# Side-chain changes in a nanobody against a DUF2969 protein

The target was a DUF2969 domain-containing protein from Lactobacillaceae, and the binder was a nanobody (VHH) of 120 residues.

Target sequence: MLKITYLDGGIEKTKEYKNGDQFVAIQQLEVPDFEDYVKIVRVTEDNQELSLKDSTMYGLYNYLINK

Starting nanobody: EVQLLESGGGEVQPGGSLRLSCAASGFTISSYSMSWYRQAPGKQREWVSEIDRGGNTFYAESVKGRFTISRDNAKNTLYLQMSSLRAEDTAVYYCAKDSDIVTGGSAKHWGQGTLVTVKP

Co-folded model of the target and the binder:
């Protein structure tokens, strides 16, 4: 379970994915779920918080594809 | 013209249930992500729940297991079934039409809100 808490208009929202592969696949679509610069407040993978160098959706994407 | 009209609010005892409705016009509800937000007196508006175009649902931790978002595409109506209501759920509840892609901005269409009061 990948759980992402992100900012949308200054309001925290949460989206969940089965795993990192699902997030990556969706972000590769013509119309992805998020633009690259959307800010991440926190993200957990199987209930373990990830520490990102770049706390954006692009930073999460790059973290996941380079794992 | 995009319009969202919330209804179903009212007064309820703790532990009670309510179903909120959001009648949409000017667009097809199933073509967009739809959300519920709420705003308690003196607090900032907070996100409650979302249903995306694929029918996947998401919830704020504070309501998970107690609230259920759904939609009826034939009636072009979004619902929020609330159960096990608590005093902290007292707020004006808003329906919102989101964009296809999350941009991080706040450009949404909002309803006028419906008041839910949970009395001790």

The site on the target comprised strand residues K3, Y6 to D8 and I11 to E16, together with loop residues G9, V31 to E35 and V38. The nanobody's framework and CDR2 lay along the stretch from I11 to E16, while CDR3 reached toward D8 and the loops. Residues are numbered sequentially along each chain, without an antibody numbering scheme.

All structures and effects on binding were computational predictions, not measurements. Each design made one change to the best design so far, called the reference, and was compared with it. Only improvements were carried forward.

(1) Introducing F58L in CDR2 was predicted to lower binding to the target. The phenylalanine had rested against target K15 and E16, whereas the leucine variant could not be placed reliably. A branched aliphatic group may have been a poor substitute for the flat ring.

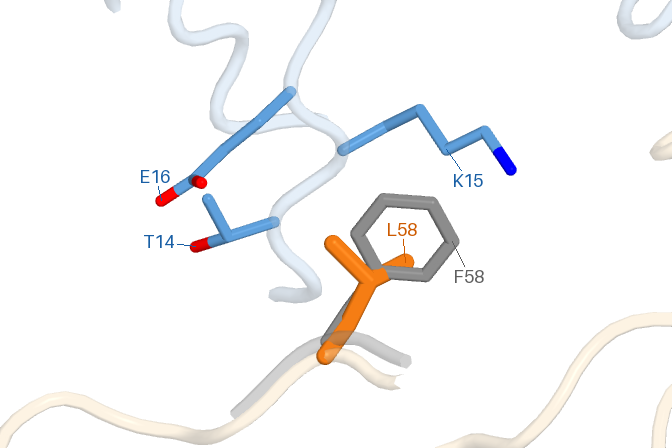
F58L beside target T14, K15 and E16, with the old side chain gray, the new one orange and target residues blue. Throughout, dashed lines are the polar contacts of just the one model drawn; the text goes by what most predictions agree on, which may be fewer bonds.

(2) The change I101V in CDR3 gave no shift in predicted binding. Isoleucine had lain against target P32, F34 and E35. The shorter valine kept F34 and E35, suggesting that the contact with P32 was dispensable here.

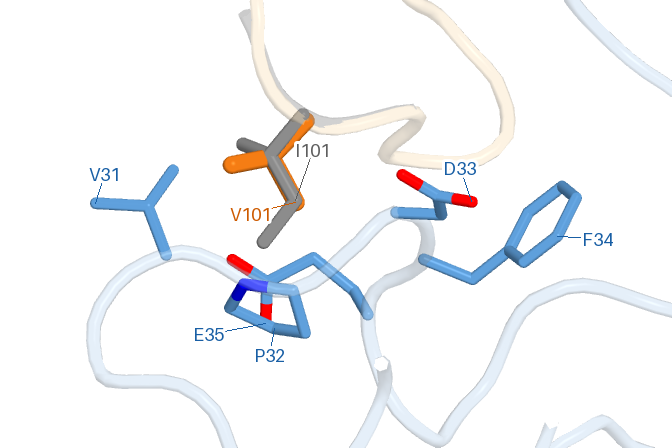
I101V with the target loop from V31 to E35.

(3) Modelled binding with D98N in CDR3 worsened. The aspartate had formed a salt bridge with target K13, despite lying near the like charge of target D8. Asparagine has a similar shape but is neutral, so loss of charge was a plausible cause, although no dependable pose was available to confirm it.

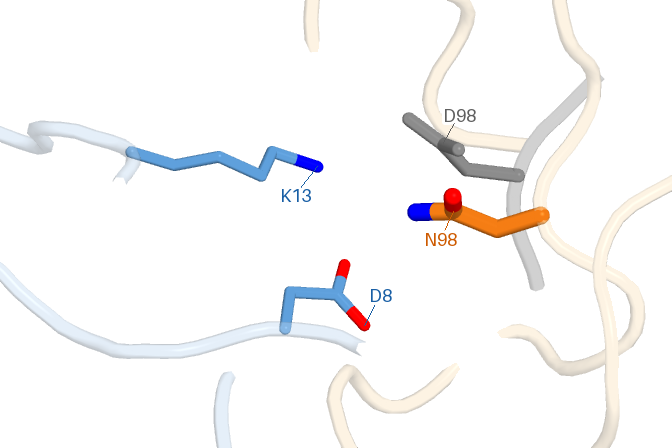
D98N with target D8 and K13.

(4) Introducing K108H in CDR3 was predicted to leave binding intact. Lysine had paired with target D8 while sitting near the positive target K13; histidine only grazed D8. Binder Y37 gained a hydrogen bond to K13, and binder D98 was no longer close to D8, which may have offset the lost salt bridge.

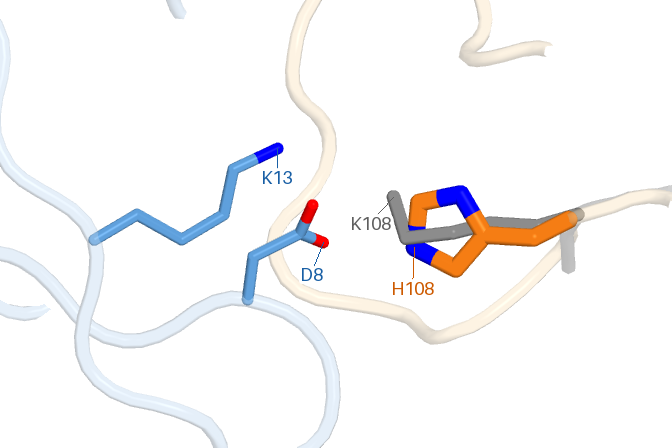
K108H with target D8 and K13.

(5) The change F58N brought an improvement in predicted binding. Where the ring had leaned on target K15 and E16, asparagine lay against T14 and K15 and hydrogen-bonded to the backbone of E16. A short amide appeared well suited to the exposed polar groups of this strand. This design became the reference.

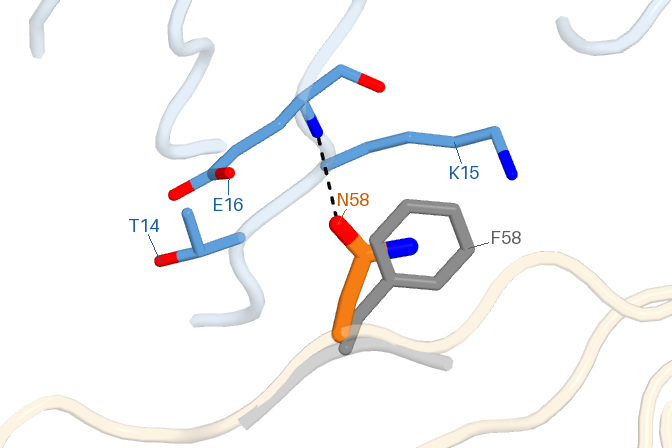
F58N beside target T14, K15 and E16.

(6) Computed binding with G105A in CDR3 held. Glycine and alanine both made only glancing contact with target D8 and G9, so the added methyl group seemed to find room without contributing anything useful.

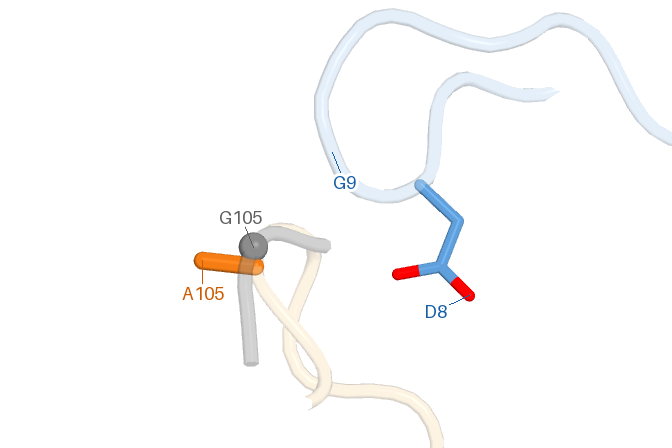
G105A with target D8 and G9.

(7) Introducing D52Q in CDR2 was predicted to lower binding sharply. In the reference, the aspartate formed a salt bridge with target K15, which the longer, neutral glutamine scarcely touched. The size of the decline suggested that this charge pair was an important anchor.

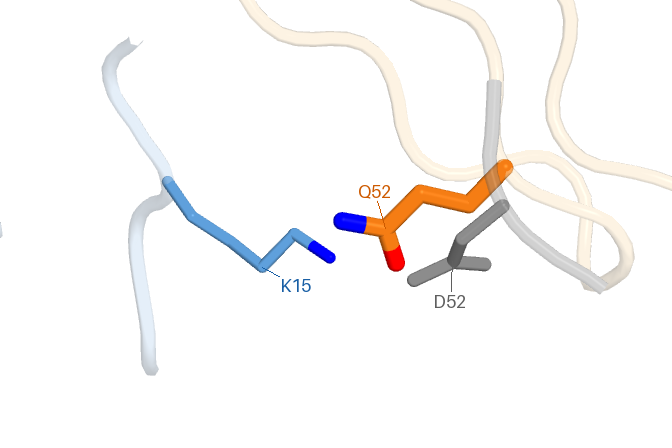
D52Q with target K15.

(8) The change D52P produced a decline in modelled binding. Proline also gave up the salt bridge to target K15 and retained only marginal contact. Two very different replacements had thus scored poorly, pointing to the missing carboxylate as their shared defect.

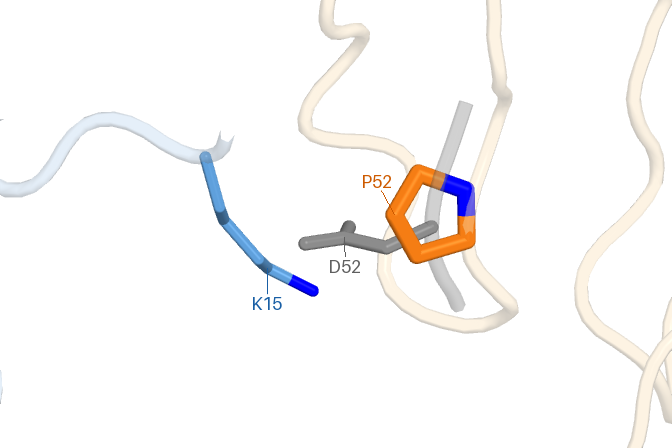
D52P with target K15.

(9) Predicted binding with I101L was unchanged. Isoleucine in the current reference touched target V31, P32, F34 and E35, and leucine kept all but V31. Binder T103 also gained a backbone hydrogen bond with the target's Y37. Rearranging the hydrocarbon apparently offered no net advantage.

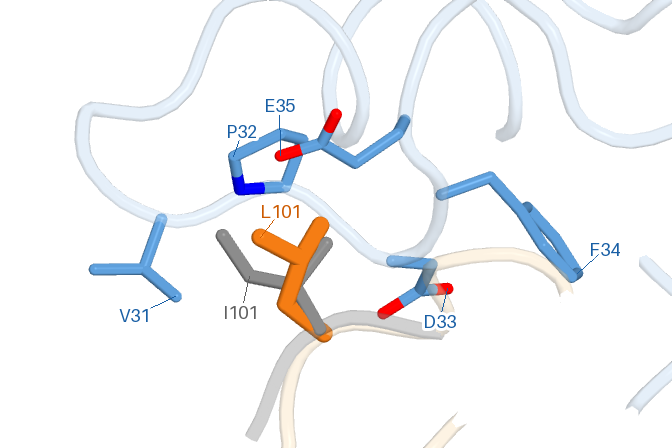
I101L with the target loop from V31 to E35.

(10) Introducing T103F in CDR3 was predicted to weaken binding. Threonine had rested on target E35, whereas phenylalanine reached Y6, K15, D33 and F34 and made a main-chain hydrogen bond with D33. However, binder I101 lost target F34 and E35, and binder V102 lost target Y6. The bulky ring seemed to gain its contacts at its neighbours' expense.

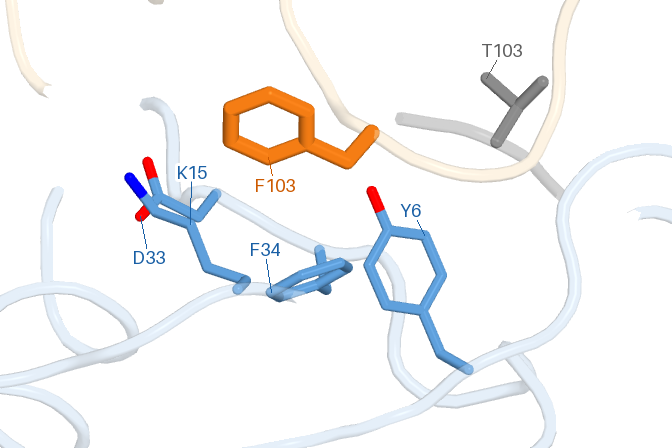
T103F with target Y6, K15, D33 and F34, the old binder laid onto the new pose.

(11) The change S35T in CDR1 led to a decline in computed binding. Both residues only brushed target K13. Threonine adds a methyl branch close to the backbone, but the contacts did not explain the result.

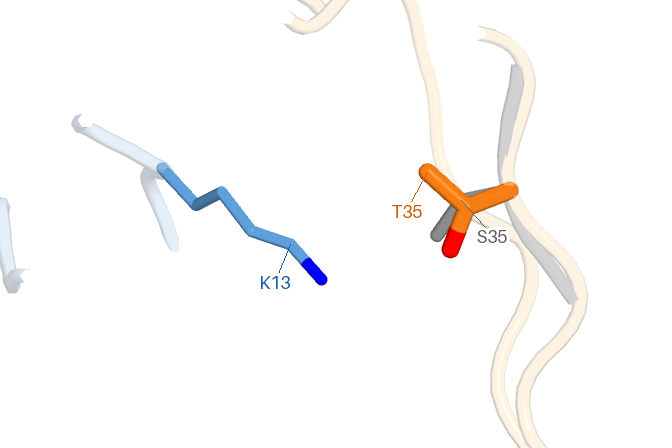
S35T with target K13.

(12) Predicted binding with N58Q worsened. Glutamine preserved the hydrogen bond to the backbone of target E16, but its packing moved from T14 and K15 to K15 and E16. The hydrogen bond alone was evidently insufficient, and the shorter reach of asparagine probably fitted the strand better.

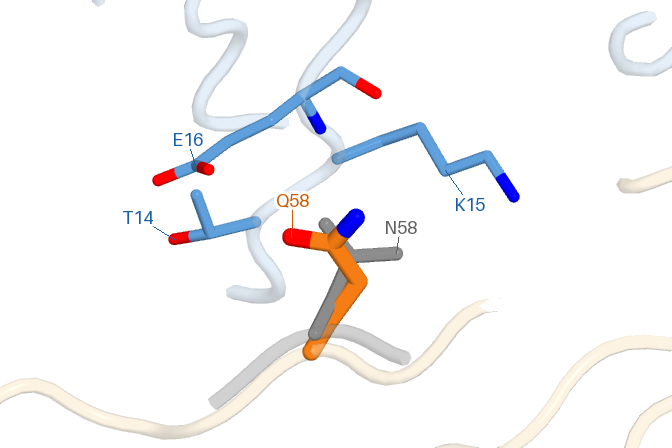
N58Q beside target T14, K15 and E16.

(13) Introducing G104Q in CDR3 left modelled binding intact. Glycine had shared a main-chain hydrogen bond with target G9. Glutamine instead lay against the target's Y37 and bonded to its backbone, in what appeared to be an even exchange.

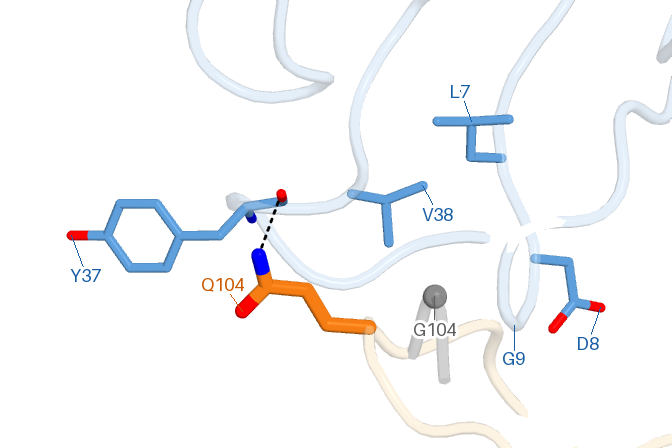
G104Q with target L7, D8, G9, Y37 and V38.

(14) The change I101T yielded an improvement in predicted binding. Isoleucine had covered target V31, P32, F34 and E35, while the smaller, polar threonine only skimmed V31 and P32. Binder V102 exchanged target Y6 for P32 and E35, the main-chain hydrogen bond with target D33 passed from V102 to T103, and binder D98 lost its salt bridge to target K13. A hydroxyl may have suited this acidic loop, though the mixed contacts gave no clear explanation. This design, carrying F58N and I101T, became the reference.

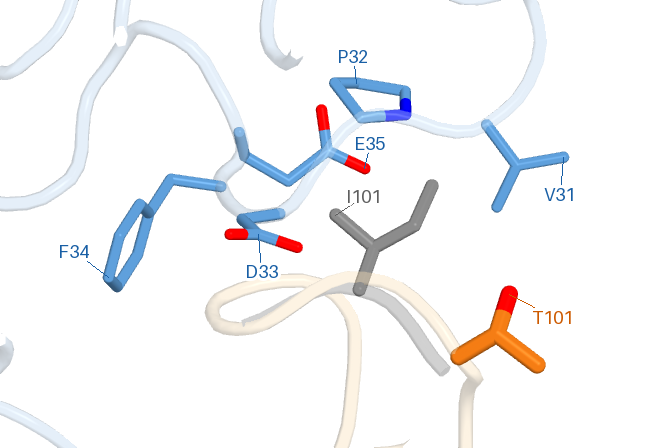
I101T with the target loop from V31 to E35.

(15) Computed binding with R53Y in CDR2 worsened greatly. Arginine had made light contact with target V31, P32 and D33; tyrosine grazed only D33, and binder V102 lost its contact with P32. These small differences hardly accounted for the decline. Longer-range attraction between arginine and the acidic loop was one possible factor.

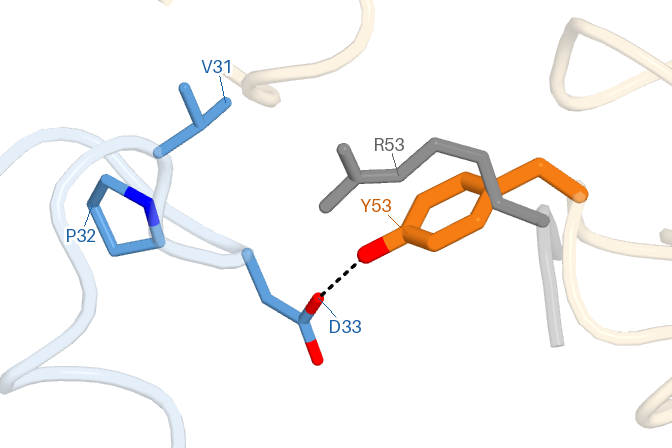
R53Y with target V31, P32 and D33.

(16) Introducing N58I was predicted to lower binding severely. Asparagine had fitted against target T14 and K15 and bonded to the E16 backbone. No reliable pose emerged for isoleucine, but its branched hydrocarbon side chain cannot make that bond, and the outcome echoed that of leucine at this position.

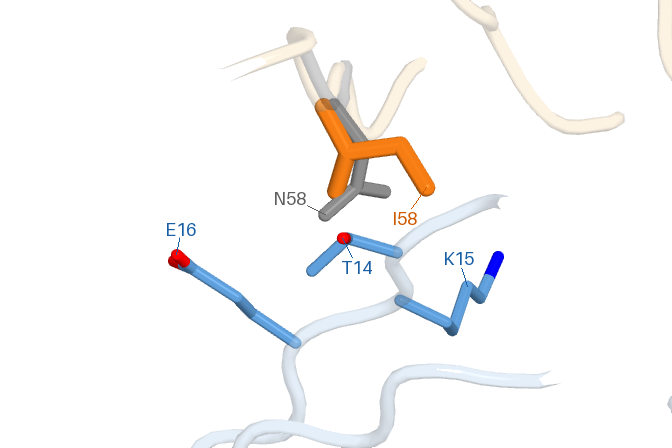
N58I with target T14, K15 and E16, the variant laid onto the earlier design's pose.

(17) The change D98E gave an improvement in modelled binding. The reference aspartate sat near target D8 without a compensating salt bridge. Glutamate remained near D8 but paired with target K13, probably because of its extra methylene. Binder Y37 gained a hydrogen bond to K13, and binder T101 settled against target P32 and bonded to its backbone. Meanwhile, binder V102 gave up its packing against P32 and E35, and binder T103 its main-chain bond with target D33. This design became the reference.

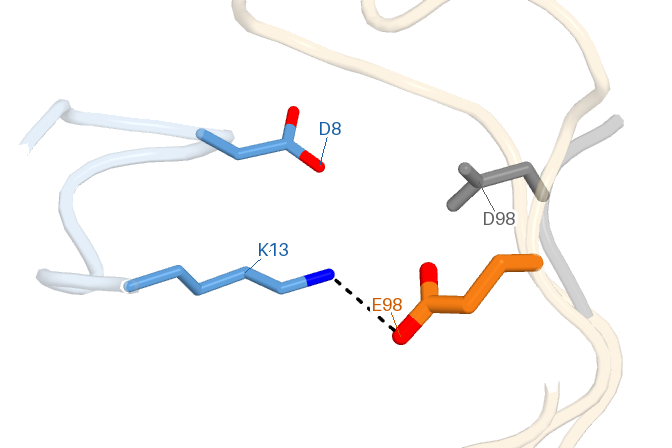
D98E with target D8 and K13.

(18) Predicted binding with G54N in CDR2 held. Neither glycine nor asparagine made a persistent contact with the target, consistent with a position outside the working interface.

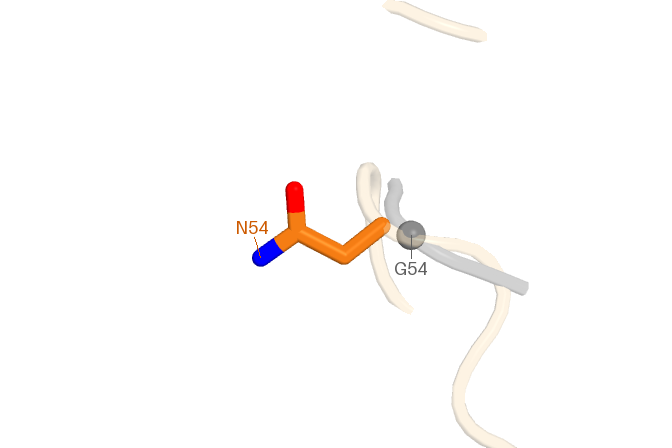
G54N, with no target residue close enough to be drawn.

(19) Introducing N58F, a return to the starting residue, was predicted to lower binding substantially. The ring again lay against target K15 and E16, forfeiting the T14 contact and the hydrogen bond to the E16 backbone. The preference for asparagine therefore persisted after the changes in CDR3.

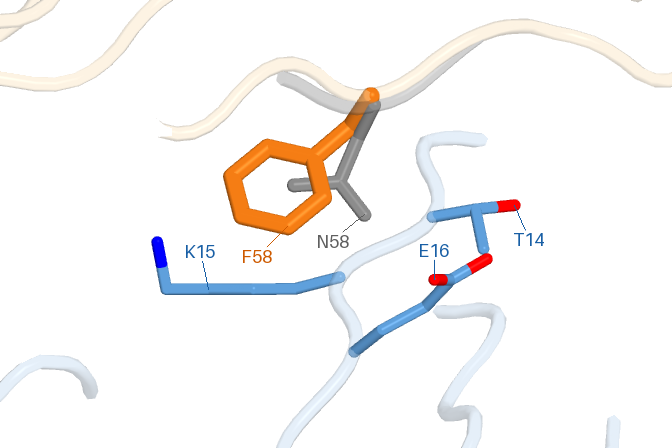
N58F beside target T14, K15 and E16.

The best design overall was design 17, which combined F58N, I101T and D98E. Its predicted binding was far better than that of the starting nanobody, and its interface was modelled with confidence.

Final nanobody: EVQLLESGGGEVQPGGSLRLSCAASGFTISSYSMSWYRQAPGKQREWVSEIDRGGNTNYAESVKGRFTISRDNAKNTLYLQMSSLRAEDTAVYYCAKESDTVTGGSAKHWGQGTLVTVKP

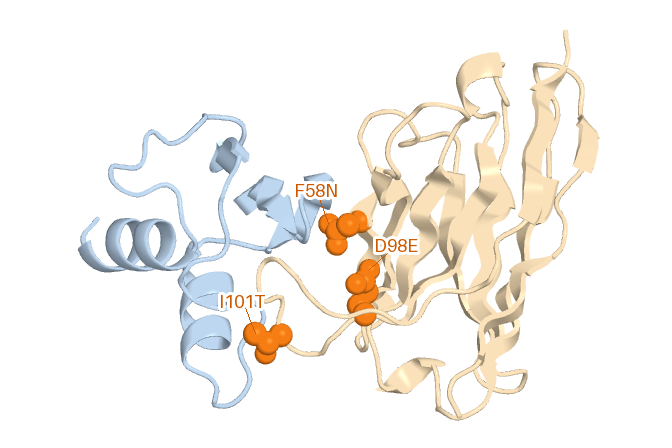
The final complex, with the target pale blue, the binder pale orange and the side chains that differ from the start as orange spheres.

Along the target strand, the predictions favored polar side chains of the appropriate length and charge. Binder position 58 did best with asparagine, which combined contact with target T14 and K15 with a hydrogen bond to the E16 backbone. The target's lysines called for acidic partners: aspartate at binder position 52 for K15, and glutamate at 98 for K13. Binder Y37, W47, E50, E61 and K64 completed this side of the modelled interface but were never varied.

At the target's acidic loop, the predictions favored threonine over aliphatic residues at binder position 101, threonine over phenylalanine at 103, and arginine over tyrosine at 53. Binder V102, also unvaried, supplied packing against target Y6, D8, F34 and V38 and main-chain bonds with D33 and E35. Binder positions 54, 104, 105 and 108 each tolerated the one replacement tried. The changes to avoid, on these predictions, were removal of the negative charge at 52 or 98, hydrophobic or longer side chains at 58, the aromatic replacements at 53 and 103, and threonine at 35.